Client: The target is a bacterial DUF4242 domain-containing protein: MHRYMVVRTFPAGALAGLDAAGKKAVNKCNSTHNVKWVYSYANADKTKTFCIYEGPNEQAIRDAAASNKIPVDDIIEIPVVLKPK

The starting binder is a nanobody, numbered sequentially along its chain: EVQLLESGGGLVQPGGSLRLSCAASGRTSSIDAMGWFRQAPGKGREFVATISLSDGSTYYGDSVKGRFTISRDNSKNTAYLQMNSLRAEDTAVYYCAAIENPPHPGFFVFGYDYWGQGTQVTVSS

This is the structural model for those sequences.
């Protein structure tokens, strides 16, 4: 399992429908690809997101995004953790 | 494949109404939802409304909630956007979009597979 950051761009308001049920559906879909959504950061209007995933390889991350119909601007493997201490 | 054709755009005064239509053609049996997006000059695309073609559930962007109504006619493979109480800030190109097999009904707001070419709506006095 490897860690990836996925960069995404959305129309304004597009994430308004992402409720608890929608997140559950995303997690279920990701699990069929052996992909785990860890957390995401977004800008204030949620038009740009930086999503952290664990998965077996980059292709699995792309396949999970395609199955969820979520846009992908870039996928970057981020195996190194830099801590302030 | 699926082709989407918007119509009904035009010039209208503030407070007025317009009804947009989006006719789907081609392999339309695979479409599970249809929606509308808009793009004003110099701005990014904005979600407007979506409707599930299977159960009729609707979702609206906050800026149009209460003023716009999305509806459908499955026999004509057509979605409609009734726009009431129009304001200058509603001026935009309106795009119809369609999605196949959304992962969840609440997911109808992004991930659209097919797009129309757009119809201009202009609200000015």
């Amino acid at each position: 399992m490897h860690r990836y950051m996925v960069v995404r761009t959305f129309p304004a308001g597009a994430l308004a429908g992402l409720d608890a049920a929608g997140k559950k559906a995303v997690n279920k879909c990701n699990s069929t690809h052996n992909v785990k959504w860890v957390y995401s950061y977004a800008n204030a209007d949620k038009t740009k997101t930086f999503c952290i995933y664990e998965g077996p390889n980059e292709q699995a991350i792309r396949d999970a995004a395609a199955s969820n119909k979520i846009p992908v601007d870039d996928i970057i493997e981020i195996p190194v953790v830099l801590k302030p201490k | 494949e699926v082709q989407l054709l918007e119509s009904g755009g035009g010039l209208v005064q503030p407070g007025g109404s317009l009804r947009l239509s989006c006719a789907a053609s081609g392999r339309t049996s695979s479409i599970d939802a249809m929606g509308w997006f808009r793009q004003a000059p110099g701005k990014g695309r904005e979600f407007v409304a979506t409707i599930s073609l299977s159960d009729g559930s609707t979702y609206y962007g906050d800026s149009v909630k209460g003023r716009f109504t999305i509806s459908r006619d499955n026999s004509k493979n057509t979605a409609y956007l009734q726009m009431n109480s129009l304001r200058a800030e509603d001026t935009a190109v309106y795009y119809c979009a369609a999605i196949e097999n959304p992962p969840h009904p609440g997911f109808f707001v992004f991930g659209y597979d097919y797009w129309g070419q757009g119809t201009q709506v202009t609200v000015s006095s």

All structures and binding outcomes here are computed, not measured.

The first round is Tyr59→Ile in the binder's CDR2, where the tyrosine makes no consistent target contact. Does it help or hurt?

Consultant: It helps predicted binding and becomes the running best. Ile59 rests against target Ala16 and Gly17, so a compact, branched hydrophobe probably suits these small loop residues.

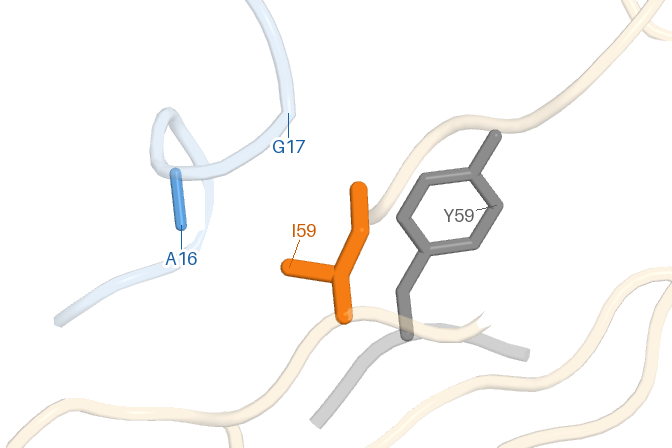
Tyr59→Ile beside target Ala16 and Gly17, with the old side chain gray, the new one orange and target residues blue. The close-ups each come from a single predicted structure, whose polar contacts are dashed; the description keeps to bonds found in a majority of the models.

Client: In CDR3, Glu100 has a backbone hydrogen bond to target Lys69, and Phe110 contacts target Phe10, Ala14, Leu15 and Ile70. Explain what Glu100→Gln with Phe110→Asp does.

Consultant: It greatly impairs predicted binding, and no reliable pose emerges. Putting a charge into that nonpolar patch is a likely cause, though the mutations aren't separated.

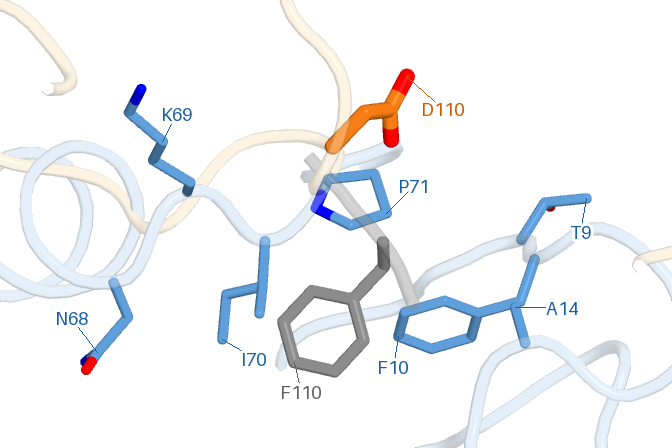
Phe110→Asp laid onto the earlier pose, near target Phe10, Ala14 and Ile70.

Client: Next is Glu100→Tyr, at that same Lys69 contact, with Gly111→Trp, where the glycine only grazes target Lys69. Does binding improve over the running best?

Consultant: No, predicted binding declines. The binder's placement is uncertain, but two large rings might crowd the approach to that lysine.

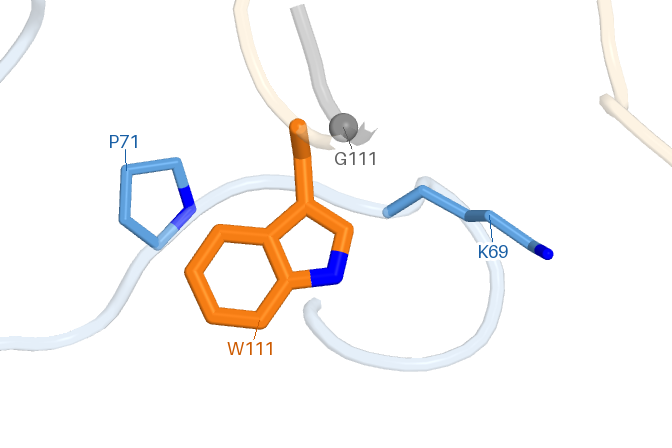
Gly111→Trp near target Lys69 and Pro71.

Client: Binder Pro103 touches target Asn68 and Lys69; His104, target Ala21, Gly22 and Ala25; and Val109, target Ala14 and Leu15. Do Pro103→Asp, His104→Ser and Val109→Met together weaken or strengthen association?

Consultant: They weaken it sharply in the prediction, leaving no dependable pose. Three contacting side chains change at once, so none can take the blame alone.

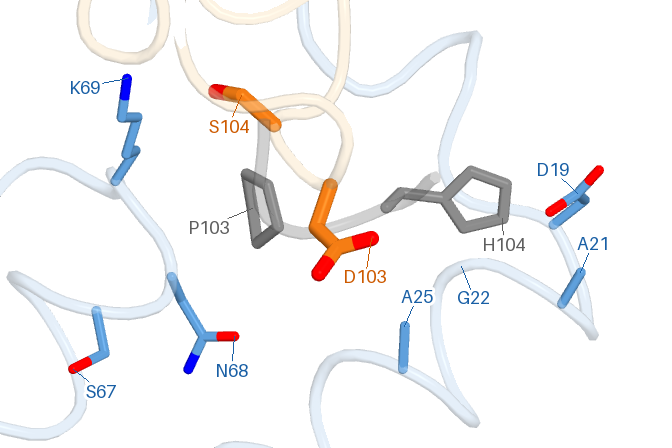
His104→Ser and Pro103→Asp laid onto the earlier pose, near target Ala25, Asn68 and Lys69.

Client: Binder Pro102 has no lasting contact, and Gly111 just brushes target Lys69. After Pro102→Ser and Gly111→Ser, does the binder attach better?

Consultant: Yes, it is predicted to attach better, and both are kept. Ser111 lies against target Lys69 and hydrogen-bonds to its backbone, which may explain the gain, while Ser102 stays unengaged. Binder His104 adds a hydrogen bond to target Asn68, and binder Phe47 and Pro103 reach target Ala14 and Ser67, respectively.

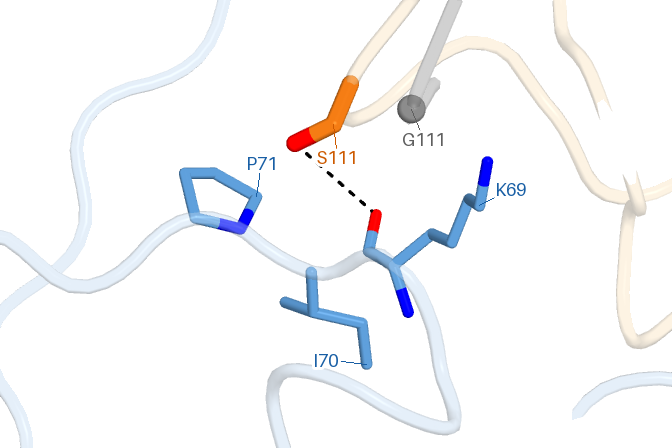
Gly111→Ser beside target Lys69, Ile70 and Pro71.

Client: Binder Phe107 skims target Gly17 and Leu18, and Val109 touches target Ala14. Does Phe107→Val with Val109→Leu help or hurt?

Consultant: It hurts predicted binding. Val107 meets target Leu18 and Gly22, and Leu109 adds a backbone hydrogen bond with target Ala14. However, the binder's framework residues Phe37, Arg45 and Glu46 lose their hold on target Pro11 and Ala12, which may outweigh those gains.

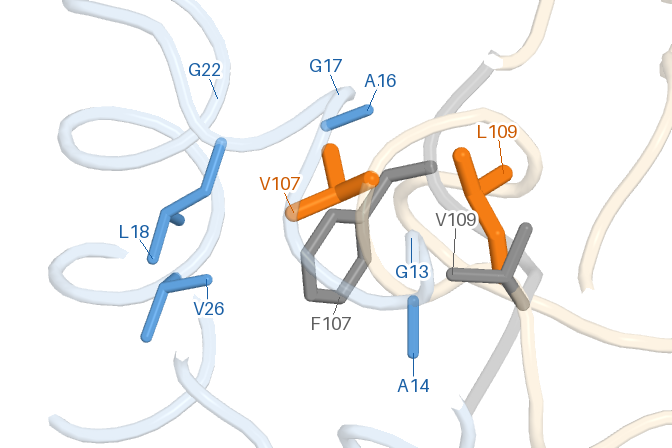
Phe107→Val and Val109→Leu near target Ala14, Leu18 and Gly22.

Client: Explain what Phe107→Val and Val109→Leu do when joined by Gly106→Gln, at a position with no regular target contact.

Consultant: They enhance predicted binding, and all three carry forward. The pose shifts, with much the same contacts gained and lost as before, including binder Phe108 reaching target Ile70. Gln106 is the only difference from the previous round, so it tips the balance, although its faint touch on target Gly17 hardly explains why.

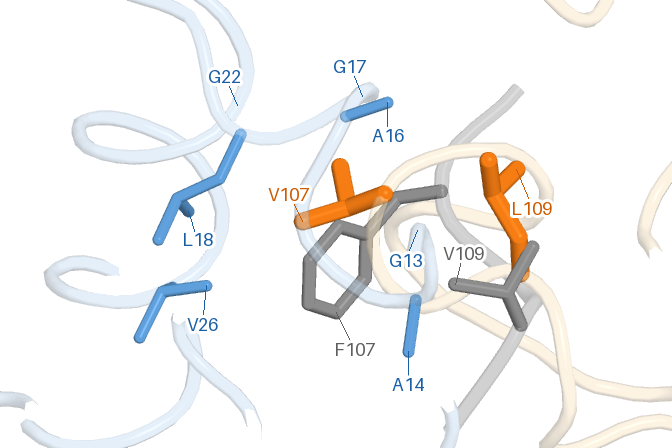
Phe107→Val and Val109→Leu in the Gln106 variant, near target Ala14, Gly17 and Leu18.

Client: Now Pro105→Gly, Ser111→Pro and Tyr112→Met. Of these, only Ser111 steadily engages the target, through its hydrogen bond and packing with Lys69. Is binding improved over the running best?

Consultant: Yes, predicted binding improves greatly, making this the running best. Pro111 gives up the hydrogen bond and only skims target Lys69, Ile70 and Pro71, while Gly105 and Met112 find no stable partner. Yet the framework regains target Pro11 and Ala12. Perhaps relocating a rigid proline lets CDR3 and the framework engage together.

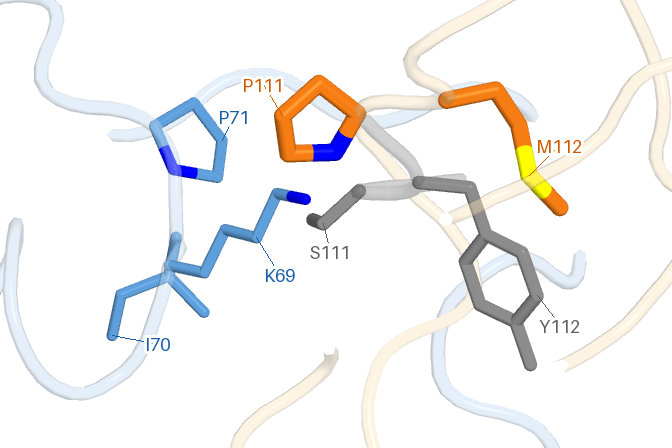
Ser111→Pro and Tyr112→Met with target Lys69, Ile70 and Pro71.

Client: Binder Phe108 now nestles among target Leu15, Leu18, Val26 and Ile70. Does Phe108→Gly weaken or strengthen association?

Consultant: It weakens predicted association severely, with no trustworthy pose. Removing the ring presumably empties that hydrophobic pocket and loosens the loop.

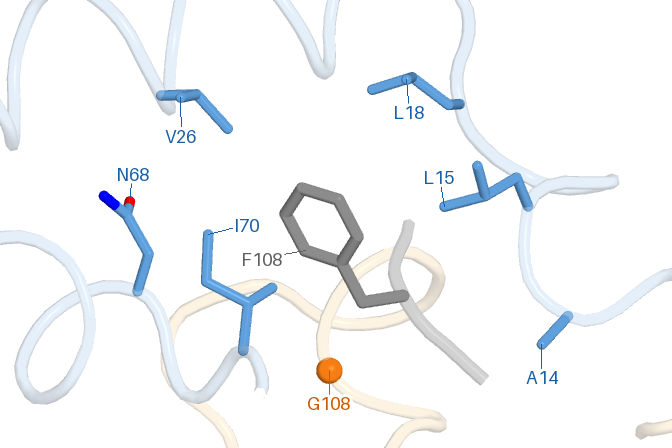
Phe108→Gly laid onto the earlier pose, among target Leu15, Leu18, Val26 and Ile70.

Client: Binder Ile99 grazes target Lys69, Glu100 has its backbone bond there, and Phe110 touches target Phe10 and Pro11. After Ile99→Phe, Glu100→Lys and Phe110→Leu, does the binder attach better?

Consultant: No, it is expected to attach far less well. Phe99 has no persistent contact, while Lys100 and Leu110 keep the old ones, so contacts explain little. A positive charge near target Lys69 could be unfavorable.

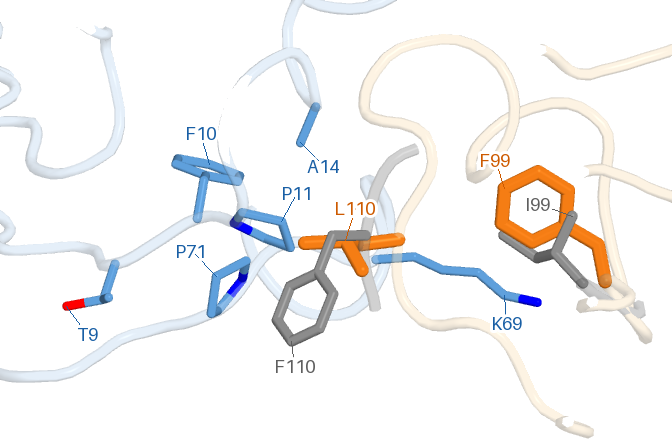
Phe110→Leu and Ile99→Phe with target Phe10, Pro11 and Lys69.

Client: Binder His104 contacts target Ala25 and Val26 and hydrogen-bonds to target Asn68, while Phe108 fills the hydrophobic pocket. Does His104→Arg with Phe108→Glu help or hurt?

Consultant: It hurts predicted binding badly, and the pose is unresolved. Burying a carboxylate among nonpolar side chains is probably costly, though the arginine may contribute.

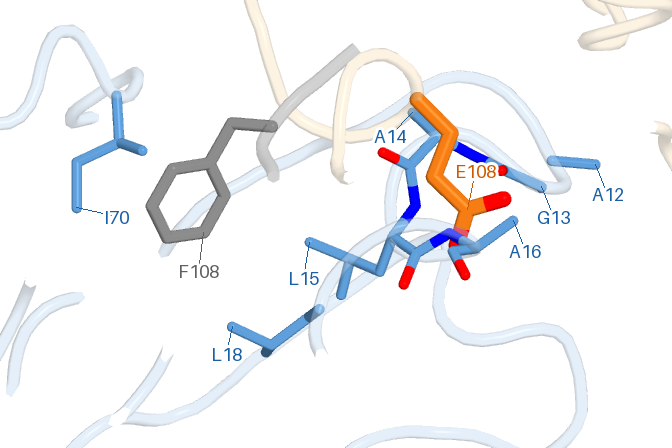
Phe108→Glu laid onto the earlier pose, near target Leu15, Leu18 and Ile70.

Client: Explain what Phe108→Arg alone does in that pocket.

Consultant: It strongly impairs predicted binding, again without a credible pose. Arginine is large but charged, suggesting that size cannot substitute for a nonpolar ring.

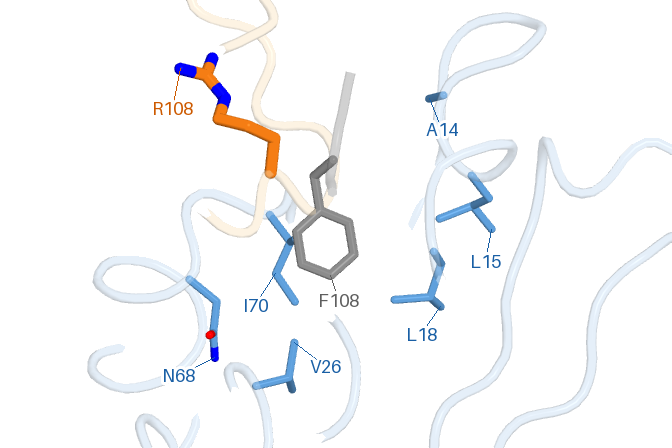
Phe108→Arg with target Leu15, Leu18, Val26 and Ile70.

Client: Binder Leu109 touches target Ala14, and their backbones share a hydrogen bond. Does Leu109→Pro improve on the running best?

Consultant: No, predicted binding declines steeply. Pro109 still touches that alanine, but the bond disappears, probably because proline has no amide hydrogen to donate. Binder Val107 also loses its backbone bond with target Leu18, and Phe110 leaves target Phe10.

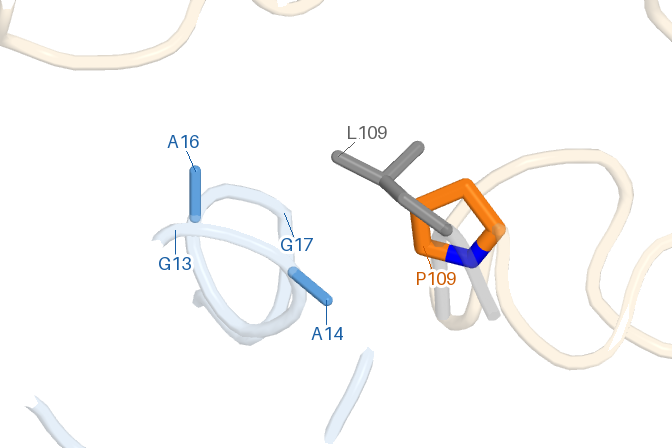
Leu109→Pro beside target Gly13, Ala14 and Ala16.

Client: Binder Ile59 touches target Ala16, and Val107 contacts target Leu18 and Gly22, with that backbone bond. Does Ile59→Tyr with Val107→Pro weaken or strengthen association?

Consultant: It weakens modelled association greatly, and no clear pose results. It undoes the first round's gain, and proline plausibly disrupts the backbone pairing too.

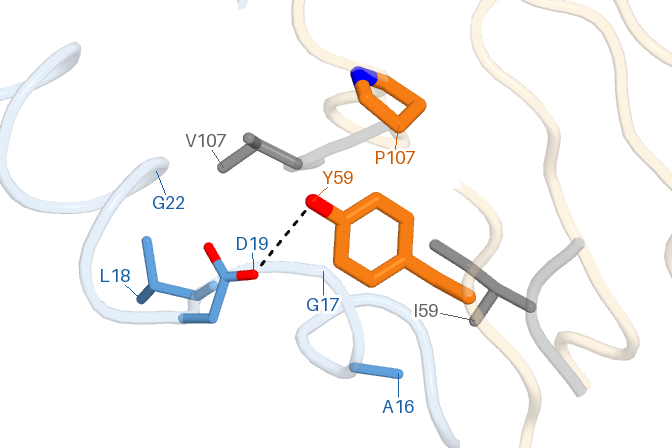
Ile59→Tyr and Val107→Pro with target Ala16, Leu18 and Gly22.

Client: Phe108→Met, Leu109→Asp and Phe110→Pro replace the pocket residue, the partner of target Ala14 and the ring against target Phe10 and Pro11. Does the binder attach better?

Consultant: No, it is predicted to attach much less well and cannot be placed reliably. Losing two rings while adding a charge and a backbone constraint likely dismantles the hydrophobic center of the interface.

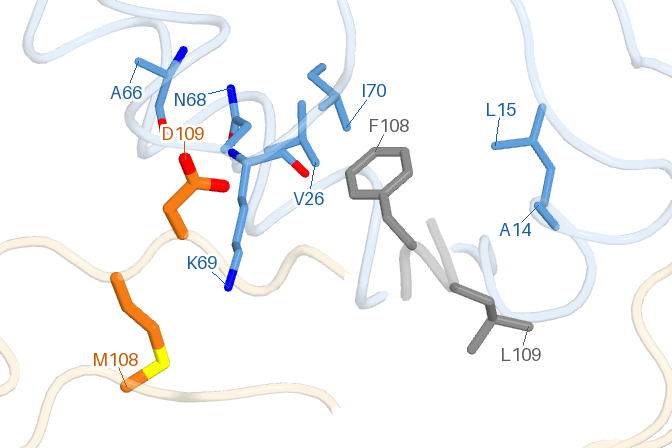
Phe108→Met and Leu109→Asp laid onto the earlier pose, near target Ala14, Leu15 and Ile70.

Client: Binder Asn101 brushes target Lys69, Val107 pairs with target Leu18, and Phe110 meets target Phe10 and Pro11. Do Asn101→Asp, Val107→Leu and Phe110→Trp help or hurt?

Consultant: They hurt predicted binding. All three keep their neighbors, but Leu107 lacks the backbone bond, and binder Glu46 loses target Ala12. The larger side chains may prevent close seating.

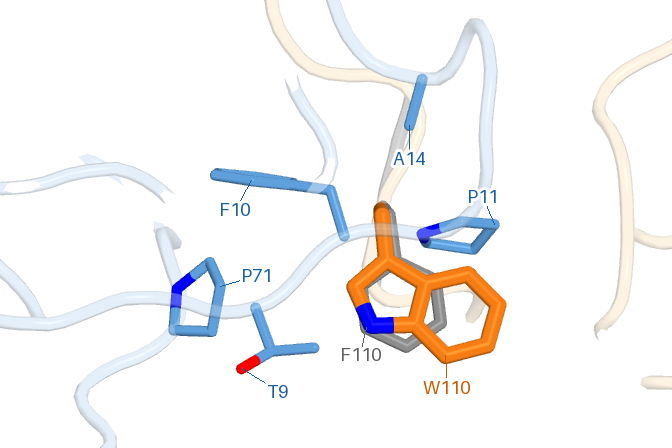
Phe110→Trp beside target Phe10 and Pro11.

Client: Explain what Glu100→Asp, Asn101→Leu and His104→Phe do. The first two sit at target Lys69, and the histidine at target Ala25, Val26 and Asn68.

Consultant: They impair computed binding severely. Asp100 and Leu101 preserve the old contacts, but Phe104 moves to target Cys29, and binder Pro103 loses target Asn68 and Lys69. Phenylalanine cannot reproduce histidine's side-chain hydrogen bonding, which may unseat this stretch.

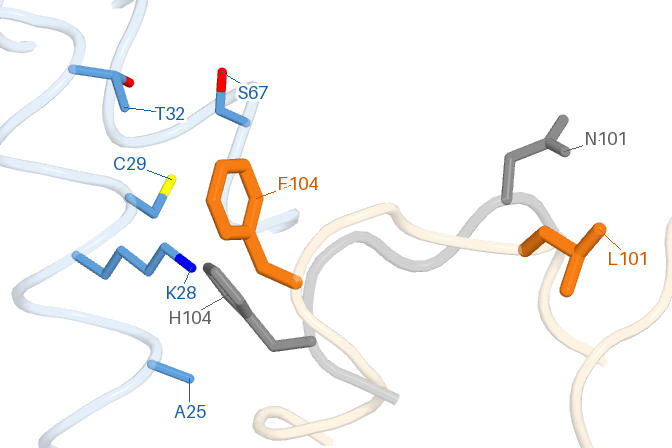
His104→Phe and Asn101→Leu, with the old binder laid onto the new pose, near target Ala25, Cys29 and Ser67.

Client: Phe108→Tyr alters the pocket residue, and Pro111→Leu replaces a light contact with target Lys69, Ile70 and Pro71. Together, do they improve on the running best?

Consultant: No, predicted binding falls sharply. Leu111 gains a backbone bond with target Lys69, but Tyr108 only grazes target Ala14 and Gly22, and binder Val107 loses target Leu18 and Gly22. The pocket may not tolerate the hydroxyl, though that mutation isn't isolated.

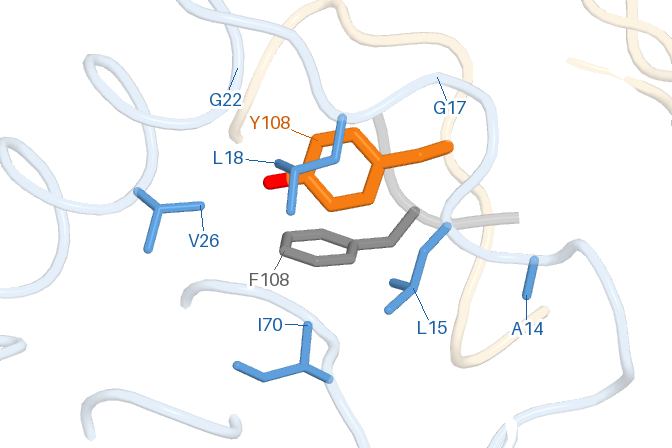
Phe108→Tyr with target Ala14, Leu18, Gly22 and Val26.

Client: Which design is best overall?

Consultant: The one from round eight, predicted to bind far better than the start. It carries Tyr59→Ile, Pro102→Ser, Pro105→Gly, Gly106→Gln, Phe107→Val, Val109→Leu, Gly111→Pro and Tyr112→Met: EVQLLESGGGLVQPGGSLRLSCAASGRTSSIDAMGWFRQAPGKGREFVATISLSDGSTIYGDSVKGRFTISRDNSKNTAYLQMNSLRAEDTAVYYCAAIENSPHGQVFLFPMDYWGQGTQVTVSS

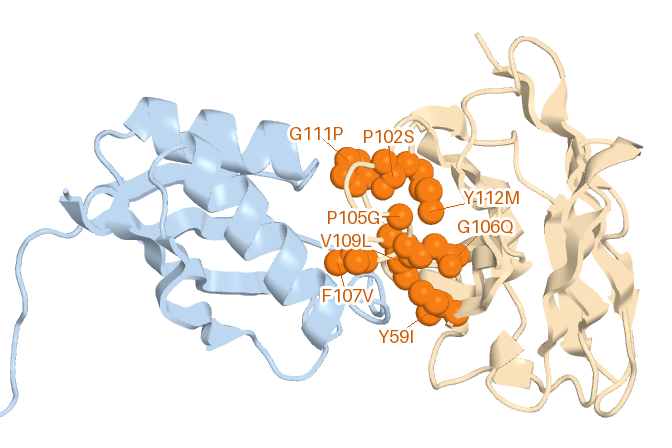
The final complex, with the target pale blue, the binder pale orange and side chains that differ from the start as orange spheres.

Client: What does this target want from a binder?

Consultant: The predictions favor a hydrophobic CDR3 stretch that pairs with the target's backbone. Binder Phe108 fills the pocket of target Leu15, Leu18, Val26 and Ile70. Beside it, the aliphatic Val107 and Leu109 hydrogen-bond to target Leu18 and Ala14, and Phe110 covers target Phe10 and Pro11.

Around that center, they favor a compact hydrophobe at binder position 59, Pro103 and a hydrogen-bonding His104 against target Asn68, and Glu100 and Asp113 holding target Lys69 by a backbone bond and a salt bridge. Framework Phe37, Arg45, Glu46 and Phe47 should stay seated around target Pro11 and Ala12, which seems to depend partly on loop residues that make little contact themselves.

They argue against charge or a missing ring at binder position 108, and against proline at 109. Less certainly, since these mutations come in combinations, they disfavor tyrosine at 108, proline at 107, and replacing His104 or Phe110.